Mutations at a nanobody's interface with a DUF5678 protein

The surface that the nanobody covered on its target, a DUF5678 domain-containing protein, ran from a helix across the exposed edge of a neighboring strand and onto nearby loops. It offered charged side chains at one end of the helix, a hydrophobic patch further along, and backbone groups free to form hydrogen bonds. All structures and binding outcomes described here were predicted by computer, and none was measured in an experiment.

Target sequence: MTEKDLLKEELETYETNKSKLIESSLGKFVLIKGKEIVNTFESEKDAINSGFEKFGNVPFLVKKIEEVEQTQNFTSNLIHIPQKQE

Starting nanobody: QVQLVETGGGLVQPGGSLRLSCTASGFTISEYDMNWVRQAPGKGLEWLSGITASDGNTYYADSVKGRFTISRDNAKNTLYLQMNSLQPDDTAVYFCAKSLWELVFVSFQIDEFDYWGQGTQVTVSS

A model of the two together, with the target as the first chain:
Amino acid sequence: MTEKDLLKEELETYETNKSKLIESSLGKFVLIKGKEIVNTFESEKDAINSGFEKFGNVPFLVKKIEEVEQTQNFTSNLIHIPQKQE
Amino acid sequence: QVQLVETGGGLVQPGGSLRLSCTASGFTISEYDMNWVRQAPGKGLEWLSGITASDGNTYYADSVKGRFTISRDNAKNTLYLQMNSLQPDDTAVYFCAKSLWELVFVSFQIDEFDYWGQGTQVTVSS
């Protein structure tokens, strides 16, 4: 399972709910796991801490709610392969 | 061209301190979660600490919490690890590593780091 597969569902959940999140919570941080918007938070720290408390050290999405997305850089265009070190 | 260069390693006595530096080029360190990872002799990689891109929040593995402090200087494009109360078990090669995710938090799992430095050796011995 790759990082891309791990985030695909959460990013889709964000995009599906983006208009509502912007309307109610612009500038806040959303915590998403799978198809669930777990909560929104005033601070990134609270969102990440809540994610660790609820799910442990597994991937979950914490994202700032923004009208203009800069996330096109987060995938590194699919041609980027994470490097392994020996 | 993305490059990370660690410096500051060396030989230190138990209880001593070192400050590691990681200078980045080819990207802006404040746009990505940045991390410190170590590999002790004959062991796997161990994530130690991370600092988030958005708000600069810091996180630590239990093994180093209270002894190590991650920080960054965005003007110098440099990541730091202050290591205090060093013990022989801290002997390792220390790497800085860049998250592949820009401006989001996903995890501190090592498989999500796309660029790594060459590492700097830290040896804690009498």

Residues are numbered sequentially along each chain, without an antibody numbering scheme. The nanobody began with two binding loops on the target. In CDR2, Thr52, Asp55 and Asn57 gathered around target Glu44, while Tyr59 lay against target Ile48 and Phe52. In CDR3, Phe105 sat among target Ile48, Phe52, Phe60 and Val62, and the backbones of Phe105 and Val106 paired with the target strand. Every mutation below was in the nanobody, and each candidate was built from and compared with the best design so far.

The first candidate carried Asp55Glu, and its predicted binding was much stronger. The aspartate had rested against target Glu44 and hydrogen-bonded to it through its own backbone. Glutamate kept these contacts, reached the ring of target Phe29 and added a hydrogen bond to the backbone of Glu44. Its negative charge remained near that of Glu44, so the gain probably came from the longer reach of the side chain. This became the best design so far.

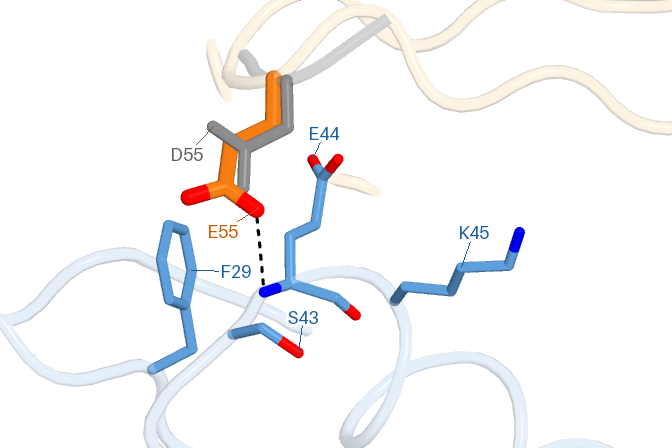
Asp55Glu beside target Phe29 and Glu44, with the old side chain in gray, the new one in orange and target residues in blue. In every panel, a dashed line is a polar contact in that particular model; the text follows the consensus of the predictions, so the two can differ.

Thr52Phe and Phe105Trp together were predicted to weaken binding greatly. Nanobody Thr52 had hydrogen-bonded to target Glu44, which phenylalanine's side chain cannot do, and tryptophan may have been too large for the hydrophobic site around nanobody Phe105. The candidate could not be placed reliably on the target, so both explanations were inferences from the earlier contacts. Neither mutation was kept.

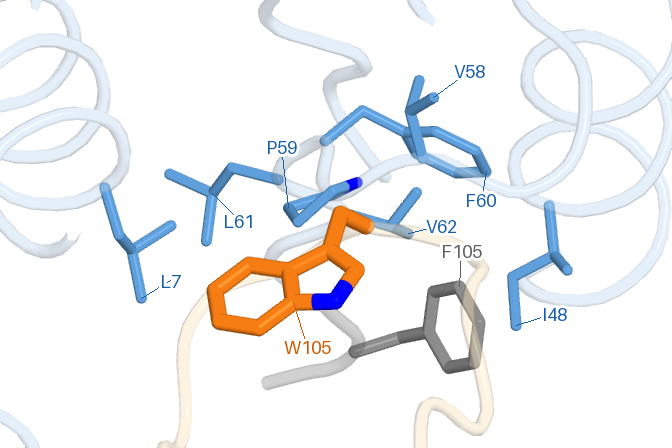
Phe105Trp, laid onto the earlier design's pose, among target Ile48, Phe60 and Val62.

A candidate with Ser107Gly and Ile110Pro came out far behind in the prediction and was dropped. Nanobody Ser107 had only grazed target Val58 and Pro59, and Ile110 had made no lasting contact, so lost contacts hardly explained the result. No clear binding arrangement emerged. Glycine loosens a backbone and proline restricts it, so the pair may have changed the shape of CDR3.

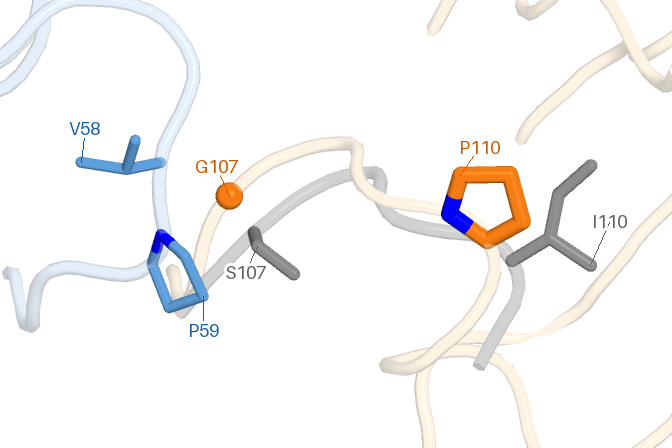
Ser107Gly and Ile110Pro, shown with target Val58 and Pro59.

Val104Leu was predicted to be harmful. The valine had lain against both Leu61 and Lys63 on the target strand, whereas leucine touched only Leu61. Valine branches close to the backbone and favors an extended conformation, which may have suited this stretch better than leucine's longer shape. Valine was retained.

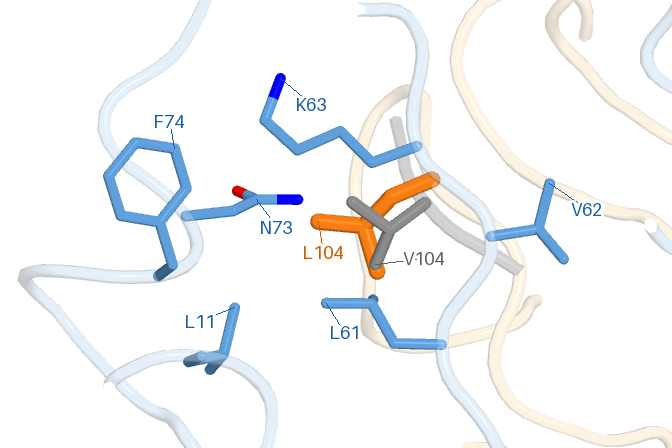
Val104Leu near target Leu61, Val62 and Lys63.

With Phe105Tyr and Gln109Asn, predicted binding was much weaker. Tyrosine preserved the backbone pairing with target Val62 and most of the packing, but lost target Phe52, perhaps because its hydroxyl fitted poorly in a nonpolar site. Nanobody Gln109 had hydrogen-bonded to the backbone of target Asn57, which the shorter asparagine did not reach. Nanobody Val106 also lost contact with target Pro59. Either mutation could have been responsible, and both were discarded.

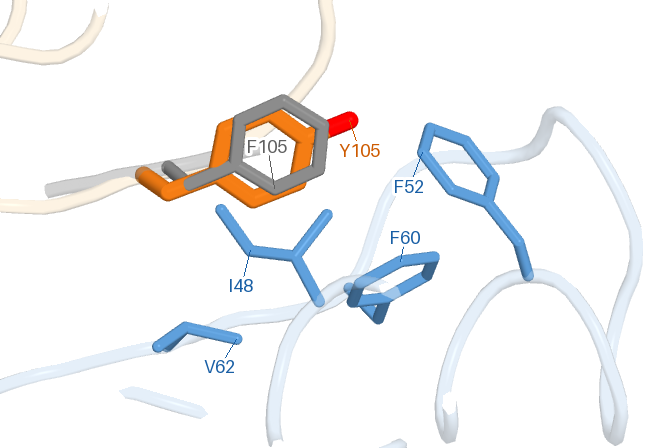
Phe105Tyr among target Ile48, Phe52, Phe60 and Val62.

Asn57Thr was predicted to be harmless, leaving binding about the same. Like asparagine, threonine hydrogen-bonded to target Glu44 and leaned on target Lys45, so one small polar residue apparently stood in for another. Nanobody Ser54 settled against target Phe29 without evident benefit. The best design so far still carried Asp55Glu alone.

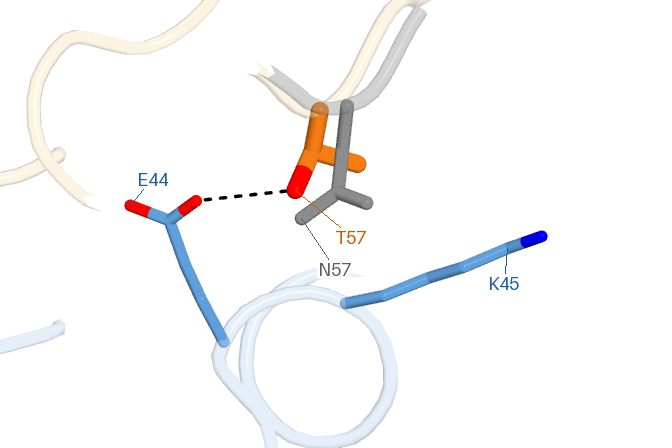
Asn57Thr beside target Glu44 and Lys45.

The combination of Ser54Arg and Phe105Leu was predicted to destabilize the complex severely, and it was set aside. Nanobody Ser54 had only brushed target Phe29 and Glu44, while Phe105 had occupied the middle of the hydrophobic patch. Leucine is also nonpolar, but it may have covered too little of the surface that the flat ring had reached. The modelled complex was too uncertain to show what either new side chain did.

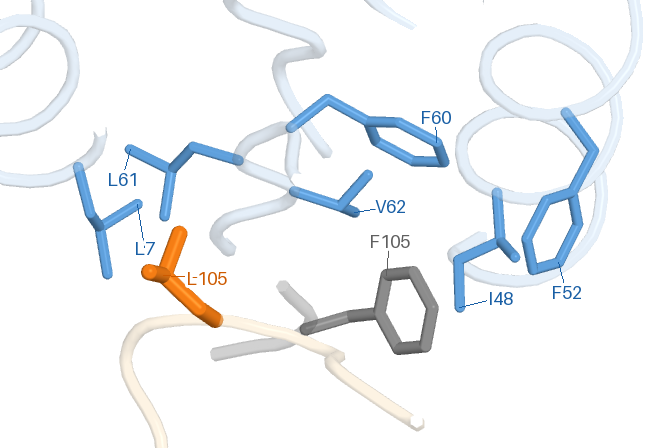
Phe105Leu, superimposed on the earlier design's pose, with target Ile48, Phe52, Phe60 and Val62.

Glu55Asn paired with Phe105Tyr came out far behind in the prediction. Asparagine may have been too short to keep the glutamate's contacts with target Phe29 and the Glu44 backbone, and tyrosine again added a hydroxyl to the ring that had filled the hydrophobic patch. There was no dependable structure in which to check either idea, and the pair was not carried forward.

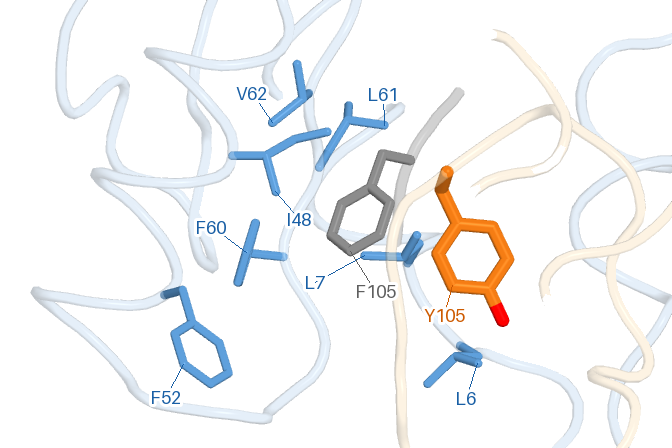
Phe105Tyr with target Leu7, Ile48, Phe52, Phe60 and Val62.

Next came Thr52Tyr and Trp101Leu, for which predicted binding was far weaker. Tyrosine put a bulky ring where the small threonine had met target Glu44, while leucine removed the broad indole that had rested on target Leu7. Crowding at one site and lost packing at the other were both plausible, though the new contacts were unresolved. The best design so far was unchanged.

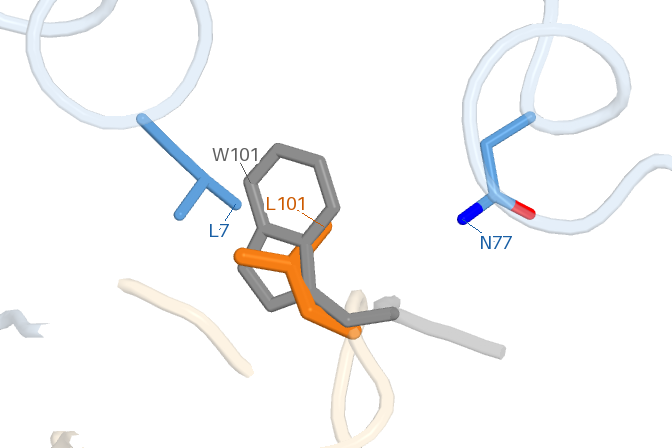
Trp101Leu, laid onto the earlier design's pose, near target Leu7 and Asn77.

Thr52Arg with Leu100Ser was predicted to be very harmful and was dropped. Arginine could in principle pair with target Glu44, but it may have been too long for the place where threonine had made its hydrogen bond. Nanobody Leu100 had made only glancing contact with target Asn77. This candidate also lacked a well-defined position on the target, and the effects of its mutations could not be separated.

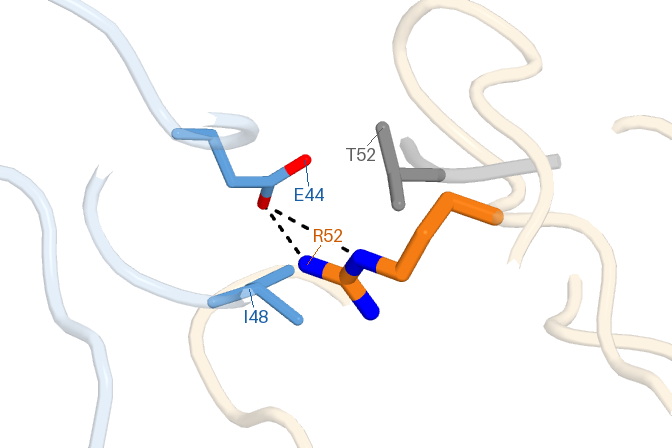
Thr52Arg near target Glu44 and Ile48.

Introducing Glu102Arg and Asp111Ile was predicted to weaken binding sharply. Nanobody Glu102 had lain against target Thr71 and hydrogen-bonded to it and to target Ser76, whereas Asp111 had no consistent partner on the target. Arginine's side chain donates hydrogen bonds where glutamate's accepts them, and removing both acids may also have disturbed CDR3. No convincing complex was obtained, and both original residues stayed.

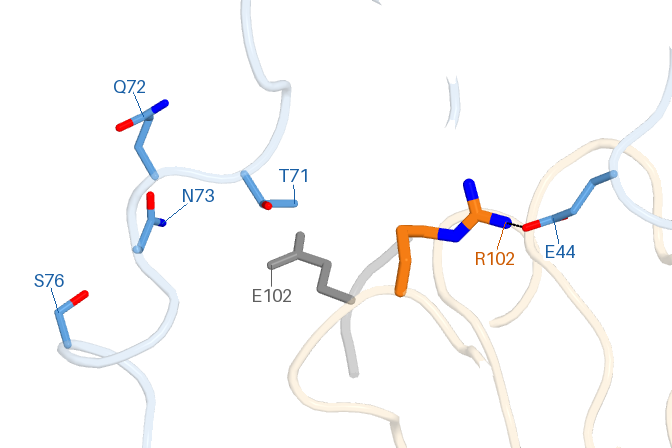
Glu102Arg with target Thr71, Gln72, Asn73 and Ser76.

A candidate bearing Glu102His and Phe105Met fell far behind in the prediction and was discarded. Histidine may have failed to reproduce the glutamate's hydrogen bonds to target Thr71 and Ser76, and flexible methionine may have filled the hydrophobic patch less well than a rigid ring. The placement of the nanobody was too doubtful to distinguish these possibilities.

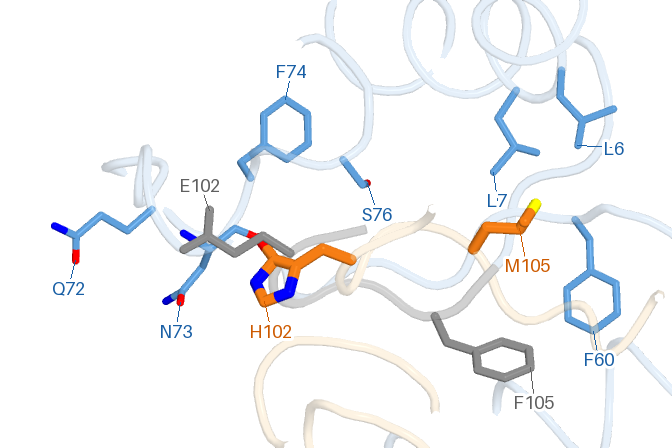
Phe105Met and Glu102His, shown with target Leu7, Phe60, Asn73 and Ser76.

The combination of Ser54Arg and Leu100Pro was predicted to stabilize the complex. Where serine had scarcely reached the target, arginine lay along target Phe29 and Lys64 and formed a salt bridge with target Glu66, which perhaps offset the nearby positive charge of Lys64. At nanobody position 100, a faint contact with target Asn77 gave way to a main-chain hydrogen bond with target Thr75, possibly because proline held the loop in a suitable shape.

Elsewhere, nanobody Glu112 came against target Glu3, and the backbone of nanobody Glu55 lost its hydrogen bond to target Glu44. Neither mutation could be credited alone, and both joined Asp55Glu in the best design so far. The result also suggested that Phe105Leu had been the main liability in the earlier candidate containing Ser54Arg.

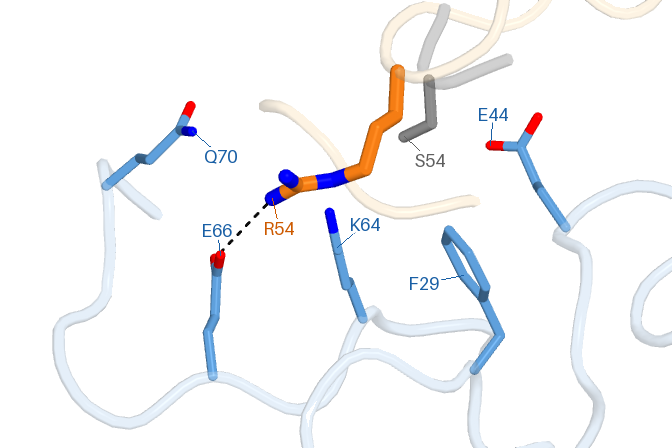
Ser54Arg among target Phe29, Lys64 and Glu66.

Adding Glu31Ser and Asn57Thr made predicted binding stronger. The contacts at the mutated sites did not explain this: neither residue at position 31, in CDR1, engaged the target steadily, and threonine simply kept the asparagine's contacts with target Glu44 and Lys45. Further away, nanobody Trp101 gained contact with target Leu6, and nanobody Glu112 parted from the similarly charged target Glu3. Since Asn57Thr had been neutral before, removing the acid at position 31 may have helped, although that earlier comparison had a different background. Both mutations were carried forward.

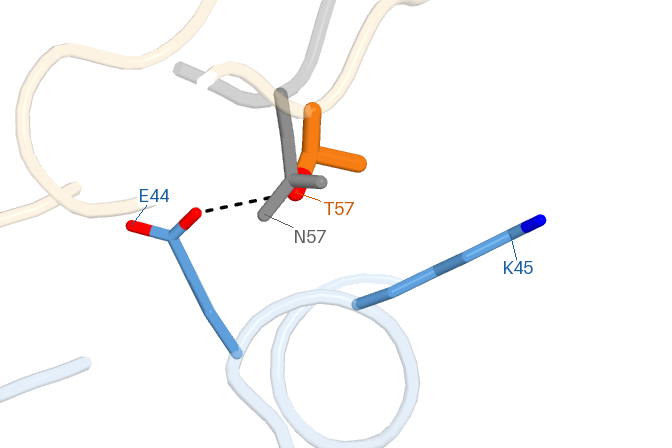
Asn57Thr next to target Glu44 and Lys45.

Glu55Lys together with Phe113Asn was predicted to destabilize the complex greatly, and neither was kept. Lysine might have seemed a natural partner for target Glu44, but it could have sacrificed the glutamate's hydrogen bond to that residue's backbone. Nanobody Phe113 had made no regular contact with the target, though it may have supported the base of CDR3. Without a trustworthy structure, the cause remained open.

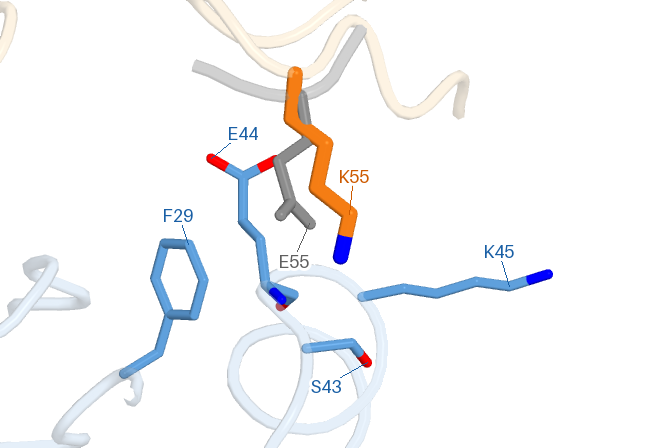
Glu55Lys, superimposed on the earlier design's pose, near target Phe29 and Glu44.

With Glu55Gly alone, predicted binding was much weaker. Glycine hydrogen-bonded to target Glu44 through its own backbone, but the packing against target Phe29 and Glu44 disappeared, as did the side chain's bond to the Glu44 backbone. Those contacts were apparently worth more than relief from repulsion between the two acids. Glutamate was retained.

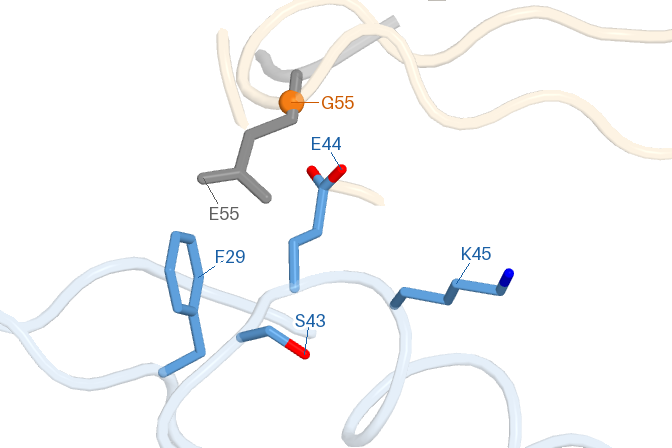
Glu55Gly beside target Phe29, Ser43, Glu44 and Lys45.

The best design overall carried Glu31Ser, Ser54Arg, Asp55Glu, Asn57Thr and Leu100Pro. It came out far ahead of the starting nanobody in the prediction, and its interface was modelled with confidence.

Its sequence: QVQLVETGGGLVQPGGSLRLSCTASGFTISSYDMNWVRQAPGKGLEWLSGITAREGTTYYADSVKGRFTISRDNAKNTLYLQMNSLQPDDTAVYFCAKSPWELVFVSFQIDEFDYWGQGTQVTVSS

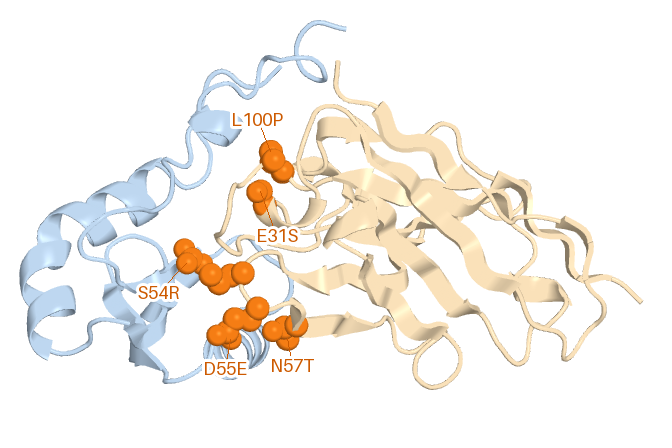
The whole final complex, with the target in pale blue, the nanobody in pale orange and the side chains that differ from the start as orange spheres.

Against this target, the predictions favored a CDR3 that paired its backbone with target Phe60 and Val62 and covered the surrounding nonpolar surface. Nanobody Phe105 lay at the center, supported by Trp101, Val106, Phe108 and, from CDR2, Tyr59, with valine preferred to leucine at position 104. At the margins, nanobody Glu102 and Gln109 supplied hydrogen bonds. In CDR2, the predictions favored small polar side chains at positions 52 and 57 to meet target Glu44, and most clearly a glutamate at 55, long enough to reach target Phe29 and the Glu44 backbone. Arginine at 54, bridging to target Glu66, was favored in combination with proline at 100, as was serine at 31 with threonine at 57.

The predictions argued against removing the side chain at nanobody position 55 or choosing it by charge alone. They also disfavored every candidate that replaced nanobody Phe105 or Glu102 or put a bulky residue at position 52, although each of those carried a second mutation that may have shared the cost.